Designing a minibinder against a MerR family transcriptional regulator

The target was a MerR family transcriptional regulator from Lachnospiraceae, possibly one domain of it: MEQQTYTIREMSERFGLPASTLRYYEEIGLLTDVIHTESKKRIYTQQHIDCMTAILCFKRTGLPIAGIQEFFRLENDIPGNIDQMVAILKEHEQNTREKIERMESDLEHIQQKVRYYSAVRDAIKNGDEMPSWDSCGCEEKAQ

The starting design was a helical minibinder of 85 residues: SEEALIKGIKAILVPLAAIAGNQEADELLPQIFDELEDGRDFDRMRRLMDRVLDILESTGRMTPEQVEATREAFFALADALEGAQ

Predicted structure:
């Protein structure tokens, strides 16, 4: 019958965020329609959980707060704003893909360092000759 | 009047949140809102604002002139609110 409600502590625990962050998102307009009881307690609903999930996805993938604010403002008139909303999401998808590609390249460099320094550790432990960067299949370029 | 001062301070803080693209600024701004609503440690509010403005200037989000104007406005309102306590 009635929708389940949540306290700010329950929301904080669910998302692993301080209560101050939840109040902040309300103050800057990312979380809207939060009910404040006569005792000034905040009450959240499933819609706020869904909203928080979207906020954190956008934030973790690097959409600036102004961009998140704009996307949610556009949701107030989906038929009127749908083309702009799709364009925003497509641009963000491309930006996110580029970040993944850069991180994958950085991971390859880290993997080279893991191989090299693991070999150094083993050589020290065993009293063996120190390995060279080249012998570990590592990049030798101006790095 | 206290309510008006709080609204004025928030009118400065909300636009800063919109232009903040730095995770450190995003971590500091909620703390300023908390002090405004509950803690009322005005010295801490001033230190946090200076830190936020330093970050926004160093990352190119605000010019030095914008930083100074924003700082002056925030501090004047914080001083007025502190005196009204």
């Amino acid at each position: 019958m009635e929708q389940q409600t949540y306290t700010i502590r329950e929301m904080s625990e669910r998302f692993g965020l301080p209560a101050s962050t939840l109040r902040y998102y309300e103050e800057i307009g990312l979380l809207t329609d939060v009910i404040h009881t006569e005792s000034k307690k905040r009450i959240y609903t499933q819609q706020h959980i869904d909203c928080m999930t979207a906020i954190l996805c956008f934030k973790r993938t690097g959409l600036p707060i102004a961009g998140i604010q704009e996307f949610f403002r556009l949701e107030n008139d989906i038929p009127g704003n749908i083309d702009q909303m799709v364009a925003i999401l497509k641009e963000h998808e491309q930006n996110t893909r580029e970040k993944i590609e850069r991180m994958e390249s950085d991971l390859e460099h880290i993997q080279q360092k893991v191989r090299y320094y693991s070999a150094v550790r083993d050589a020290i432990k065993n009293g063996d000759e120190m390995p060279s960067w080249d012998s570990c299949g590592c990049e030798e370029k101006a790095q | 009047s206290e309510e008006a001062l709080i609204k004025g301070i928030k009118a400065i803080l909300v636009p800063l949140a919109a232009i903040a693209g730095n995770q450190e600024a995003d971590e500091l701004l909620p703390q300023i809102f908390d002090e405004l609503e509950d803690g009322r440690d005005f010295d801490r509010m001033r230190r946090l604002m200076d830190r936020v403005l330093d970050i926004l200037e160093s990352t190119g989000r605000m010019t030095p002139e914008q930083v100074e104007a924003t700082r002056e406005a925030f501090f004047a309102l914080a001083d007025a609110l502190e005196g009204a306590q």

The site had two parts. One helical stretch of the target presented polar S20 and T21, charged R23 and E27, and the largely nonpolar surfaces of Y24, Y25 and I28. A second stretch, from target K59 to Q69, included a loop and the helical residue I65. The binder faced the site with helices 1 and 2. All structures and binding effects described here were computed, not measured. Each step modified the running best, and residues belong to the binder unless marked as the target's.

Step 1 made L29→M, F33→Y and E37→A in helix 2. L29 had rested on target Y24, F33 on target Y24 and E27, and E37 had grazed target R23. Predicted affinity fell sharply. The variant could not be placed reliably on the target, so no contacts explained the loss.

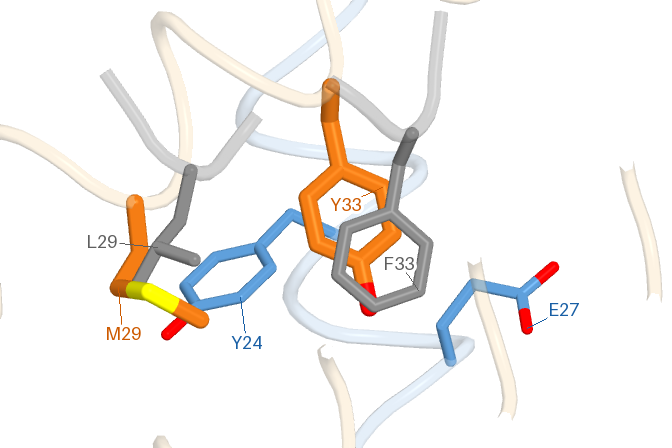
F33→Y and L29→M beside target Y24 and E27, with old side chains gray, new ones orange and target residues blue. In every panel, a dashed line is a polar contact in that particular model; the text counts only contacts that most of the models share.

Step 2 combined K10→R and A17→L in helix 1 with D34→E in helix 2. The old residues had touched target E27, I28 and S20, respectively. There was a large fall in predicted affinity, and no dependable binding mode. Each substitution enlarged a contacting side chain, so crowding was one possibility.

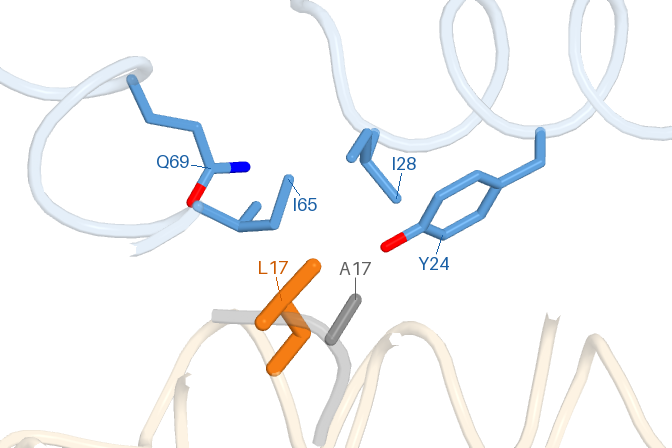
A17→L with target Y24, I28, I65 and Q69.

Step 3 made A17→L alone, where alanine had sat against target I28. Predicted affinity dropped steeply, and the binder's position became uncertain. Leucine often suits an isoleucine neighbor, but this spot may have had room for little more than a methyl group.

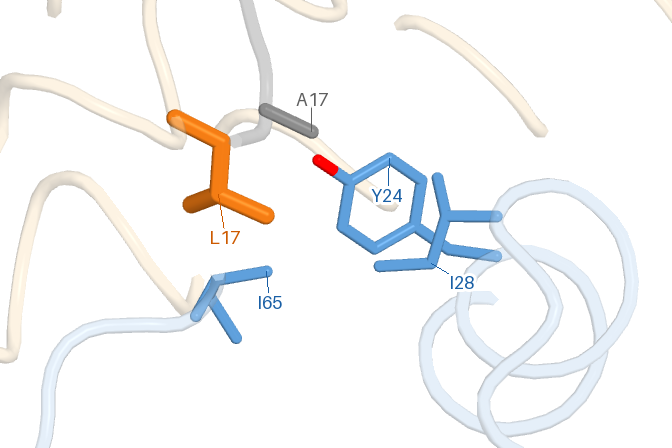
A17→L near target Y24, I28 and I65.

Step 4 joined A17→L to D26→W and D34→G in helix 2, changing residues that had touched target I28, I65 and S20, respectively. Predicted affinity fell, and the starting design remained the running best. No clear arrangement emerged, though the loss was smaller than with A17→L alone, suggesting that one or both companions partly offset it.

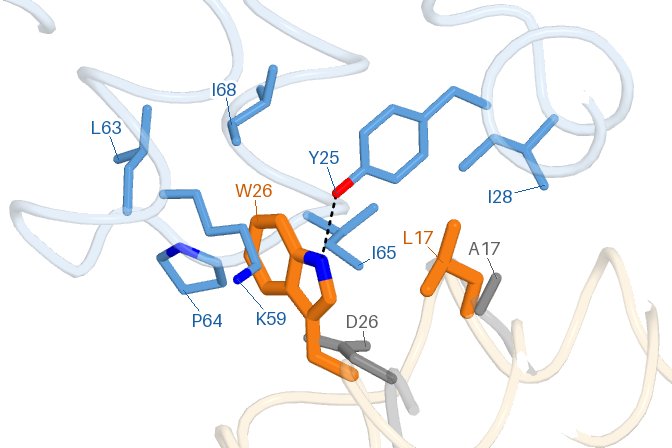
D26→W and A17→L with target residues including I28, K59, P64 and I65.

Step 5 made D34→G alone, removing the aspartate that had lain against target S20. Predicted affinity rose sharply, and this variant became the running best. Glycine only brushed target S20, but E37 and D38 now formed salt bridges with target R23, and F33 reached that arginine too. Glycine usually destabilizes a helix, yet losing the side chain here probably let helix 2 settle into a better position.

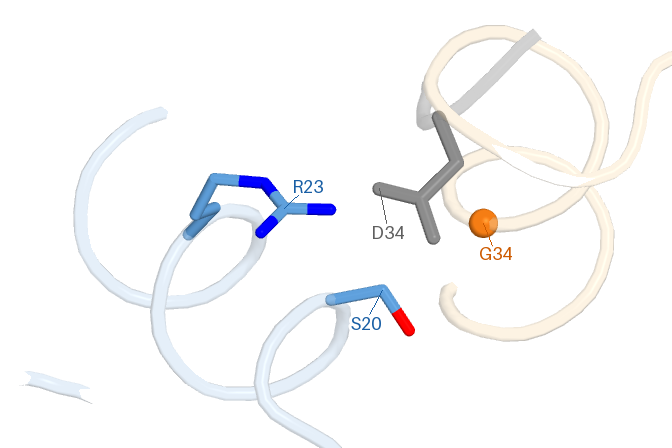
D34→G beside target S20 and R23.

Step 6 introduced A17→S, F33→L and E37→K. A17 had touched target I28, F33 had lain across target R23, Y24 and E27, and E37 had paired with target R23. Predicted affinity fell far below the running best, with no trustworthy model of the complex. A lysine facing arginine and a missing aromatic ring were both plausible causes.

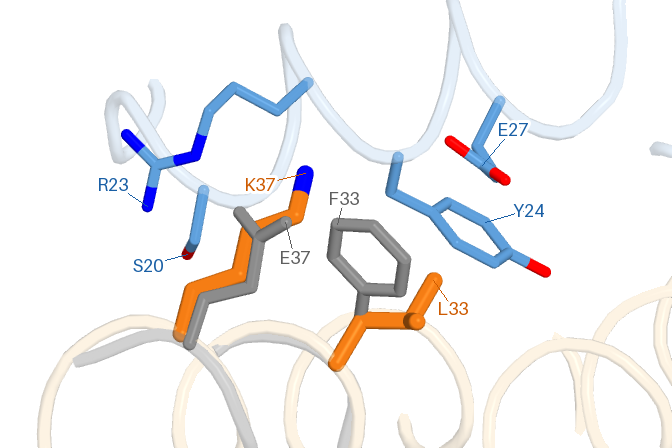
F33→L and E37→K, overlaid on the earlier design's pose, with target R23, Y24 and E27.

Step 7 made D38→P in helix 2, replacing another salt-bridge partner of target R23. The fall in predicted affinity was large, and the binder had no settled placement. Proline lacks both the charge and the backbone NH used in helical hydrogen bonding, so it may have disturbed the pairing and the helix together.

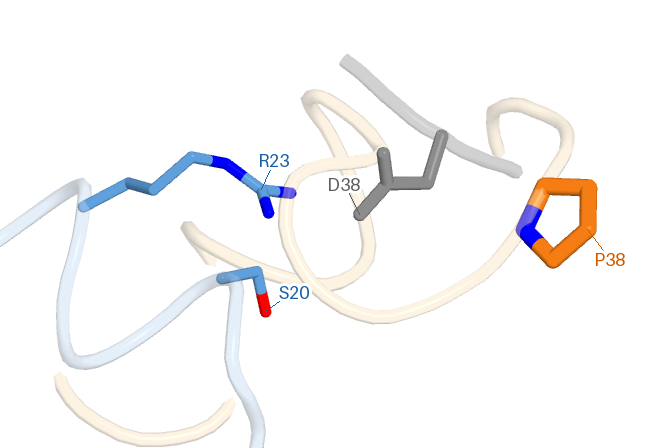
D38→P, overlaid on the earlier design's pose, near target S20 and R23.

Step 8 made F33→Y alone, at the ring that lay across target R23, Y24 and E27. Predicted affinity was essentially unchanged, and the running best kept phenylalanine. Tyrosine preserved those contacts and added a hydrogen bond to target E27. That bond may only have repaid the cost of taking the polar groups out of water.

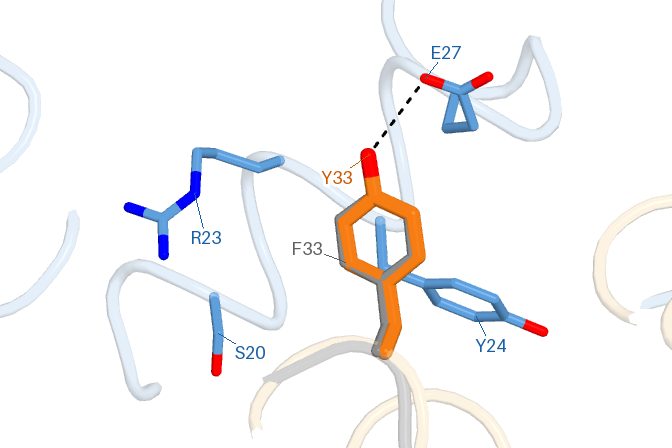
F33→Y among target S20, R23, Y24 and E27.

Step 9 paired F33→K with D38→W, replacing that same ring and an aspartate bridged to target R23. Predicted affinity fell heavily. The modelled complex was unreliable, but the chemistry suggested a mismatch: the target arginine lost an acidic partner and was offered a positive charge and a bulky ring.

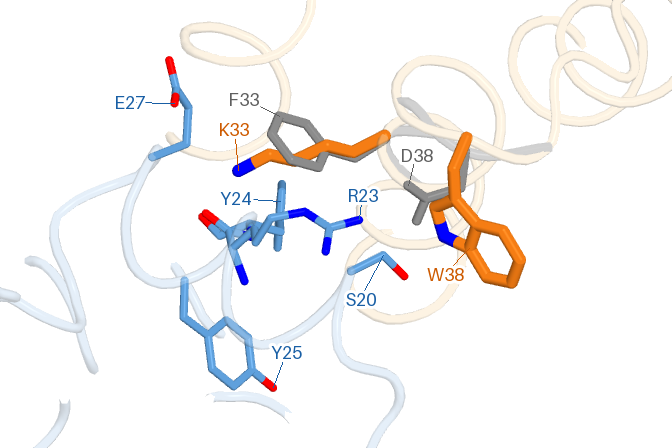
F33→K and D38→W, superimposed on the earlier design's pose, with target R23, Y24 and E27.

Step 10 made E37→A alone, at the glutamate paired with target R23. Predicted affinity went down sharply. Alanine scarcely reached the arginine, F33 lost its contact with it, and V14 came away from target I28. K10 gained a salt bridge to target E27, evidently too little to compensate. The glutamate probably helped position the wider interface as well as supplying charge.

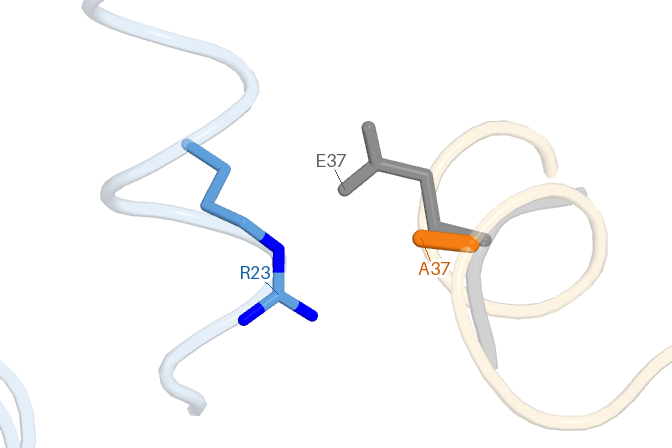
E37→A opposite target R23.

Step 11 made D38→E, lengthening the other acid paired with target R23 by one methylene. Predicted affinity fell. The salt bridge survived, so the contacts did not explain the result, though a more flexible side chain may cost more to hold in place.

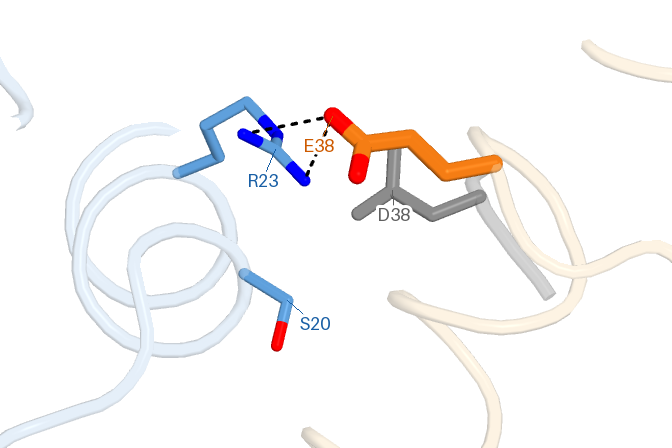
D38→E with target S20 and R23.

Step 12 combined K10→E and L29→N. K10 had only grazed target E27, while L29 had leaned on target Y24. A steep fall in predicted affinity followed, without a credible docking arrangement. Repulsion between glutamates could have contributed, as could a polar amide in place of leucine against the aromatic ring.

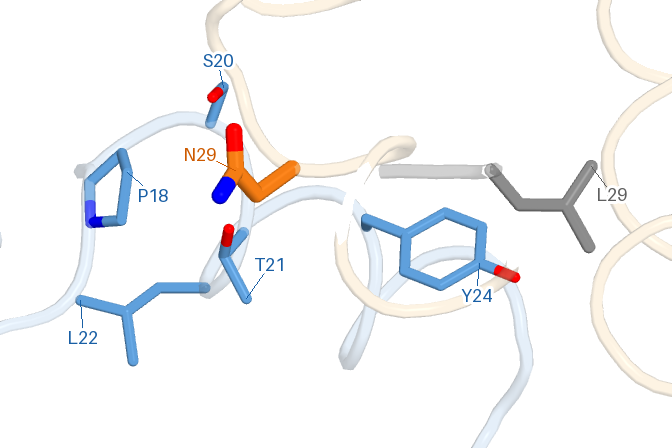
L29→N, superimposed on the earlier design's pose, near target S20, T21 and Y24.

Step 13 made E37→D, shortening the side chain that bridged to target R23. Predicted affinity declined. Aspartate still made the bridge, perhaps with poorer geometry. Taken with step 11, this suggested that each acidic position had a preferred reach as well as a preferred charge.

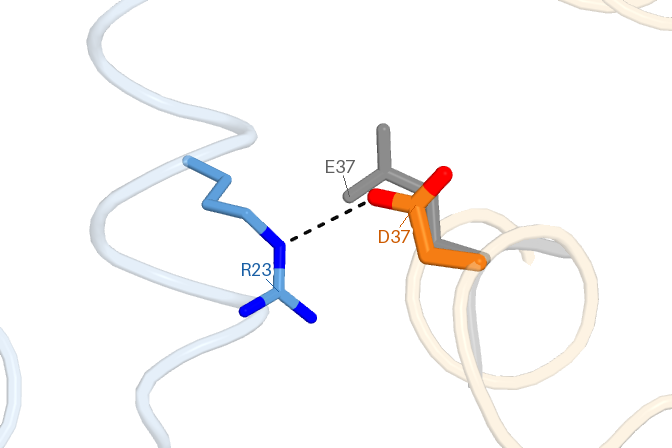
E37→D facing target R23.

Step 14 made A18→M in helix 1, with E27→I and G34→N in helix 2. A18 had brushed target A66 and Q69, the binder's E27 had formed a salt bridge with target K59, and G34 had grazed target S20. Predicted affinity fell greatly, leaving the binding mode unresolved. The lost charge or the added bulk at either small residue might have been responsible.

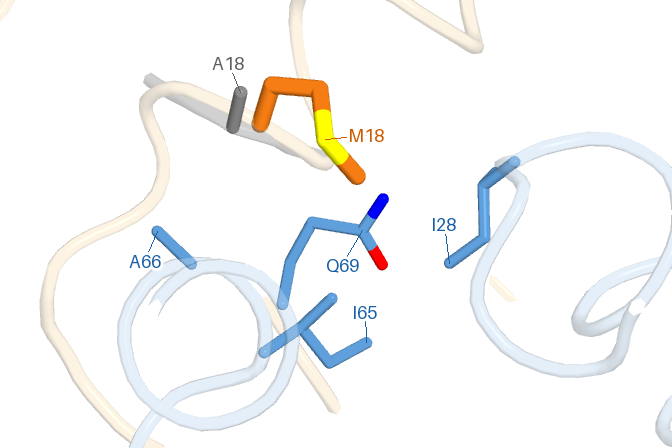
A18→M with target I28, I65, A66 and Q69.

Step 15 made V14→R in helix 1 and L29→W in helix 2. V14 had nestled against target E27 and I28, and L29 against target Y24. Predicted affinity dropped a long way, and no convincing complex formed in the model. Both replacements were much larger and may have held the helices off the surface.

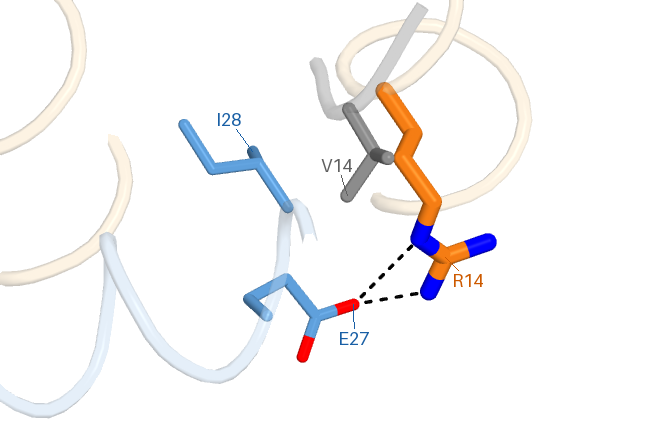
V14→R beside target E27 and I28.

Step 16 made D38→R, at the aspartate paired with target R23. Predicted affinity fell sharply, so the running best still carried only D34→G. The new arginine lay close to the target's, most likely turning an attraction into a repulsion.

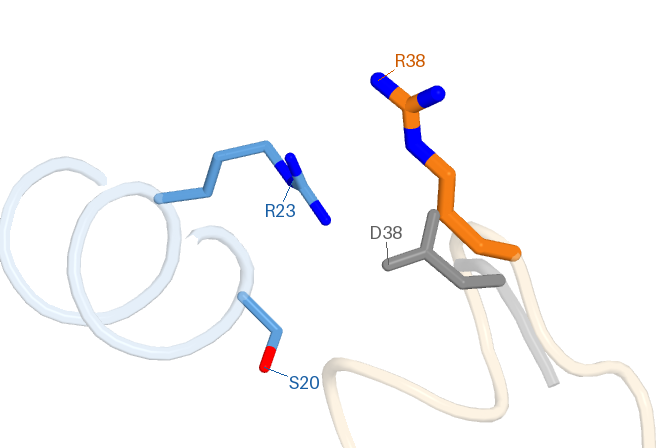
D38→R near target S20 and R23.

Step 17 combined P30→E in helix 2 with Q66→E in helix 4. P30 had rested on target Y24, while Q66 had made no lasting contact. Predicted affinity rose, and both substitutions entered the running best. E30 still touched target Y24, lay against target T21 with a hydrogen bond to it, and formed a salt bridge with target K59. E66 stayed out of the interface. Elsewhere, K10 settled against target E27 and Q23 against target G62, while A17 and L29 lost their packing on target I28 and Y24, respectively. The new polar contacts and the removal of a helical proline offered a likely explanation, although neither substitution was tested alone.

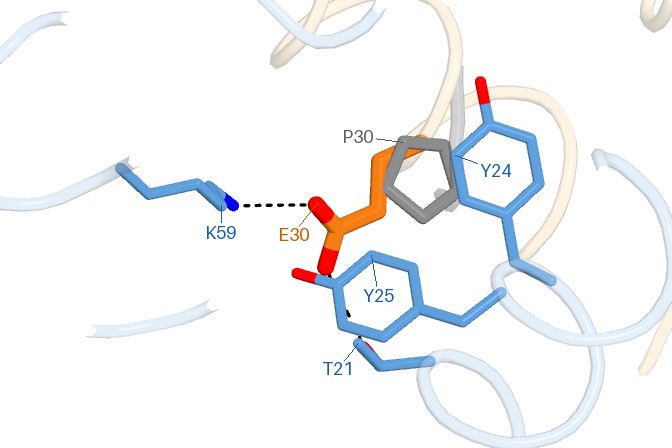
P30→E among target T21, Y24, Y25 and K59.

Step 18 made G21→I in a loop, together with F33→T and E37→Q. G21 had skimmed target P64 and A66, F33 had covered target R23, Y24 and E27, and E37 had bridged to target R23. Predicted affinity fell steeply, and the binder's placement was doubtful. Losing the ring and the charge fitted earlier losses, though a stiffer loop could also have mattered.

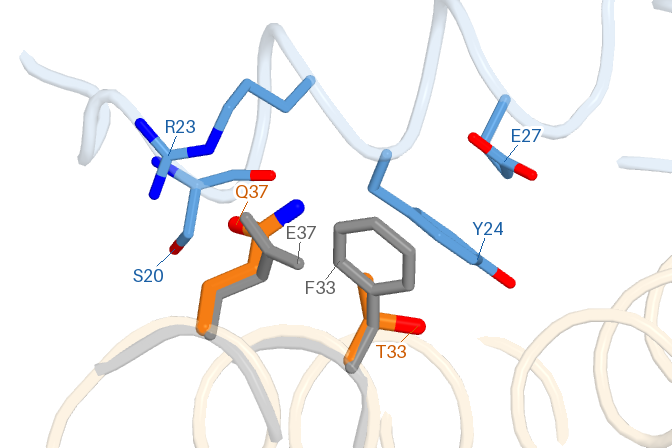
F33→T and E37→Q, overlaid on the earlier design's pose, with target R23, Y24 and E27.

Step 19 made P15→R in helix 1, F33→Y in helix 2 and L56→A in helix 3. Only F33 had been in steady contact, with target R23, Y24 and E27. Predicted affinity rose, and all three substitutions were kept. Y33 retained the ring's contacts and hydrogen-bonded to target E27, while R15 and A56 made no persistent contact. Since F33→Y alone had been neutral in step 8, the contacts did not account for the gain. An effect on the binder's own fold, such as relief from another helical proline, was possible.

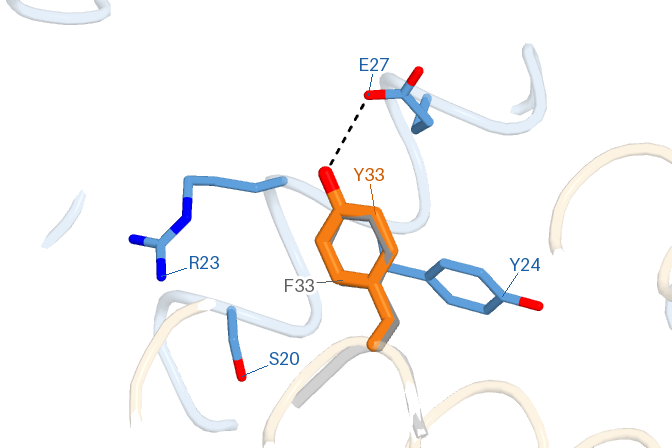
F33→Y with target S20, R23, Y24 and E27.

The design from step 19 was the best overall, with a confidently modelled interface and a predicted affinity far above the start. It carried P15→R, P30→E, F33→Y, D34→G, L56→A and Q66→E: SEEALIKGIKAILVRLAAIAGNQEADELLEQIYGELEDGRDFDRMRRLMDRVLDIAESTGRMTPEEVEATREAFFALADALEGAQ

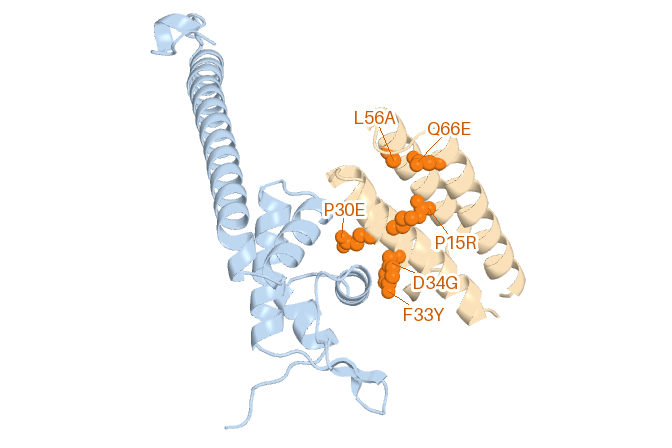
The whole final complex, with the target pale blue, the binder pale orange and side chains that differ from the start as orange spheres.

The predictions favored an acidic helix 2 as the main binding surface. Target R23 was best served by glutamate at binder position 37 and aspartate at 38, with glycine at 34 apparently making room near target S20. Position 33 suited an aromatic ring, either phenylalanine or tyrosine, across target R23, Y24 and E27. The binder's E27 and E30 paired with target K59, and E30 also engaged target T21 and Y24. Q23 and D26 hydrogen-bonded to the target backbone at K59 and I65, respectively, while K10 and V14 of helix 1 rested on target E27.

The predictions disfavored leucine at binder position 17, alanine at 37, proline or arginine at 38, and even exchanging one acid for the other at 37 or 38. Nonaromatic residues at 33, and bulkier ones at 14, 18, 21 or 29, appeared only in losing combinations, so the case against each was weaker. Overall, the computed preference was for acids of suitable length opposite the target's basic residues, a ring between them, and small side chains where the helices approached the target closely.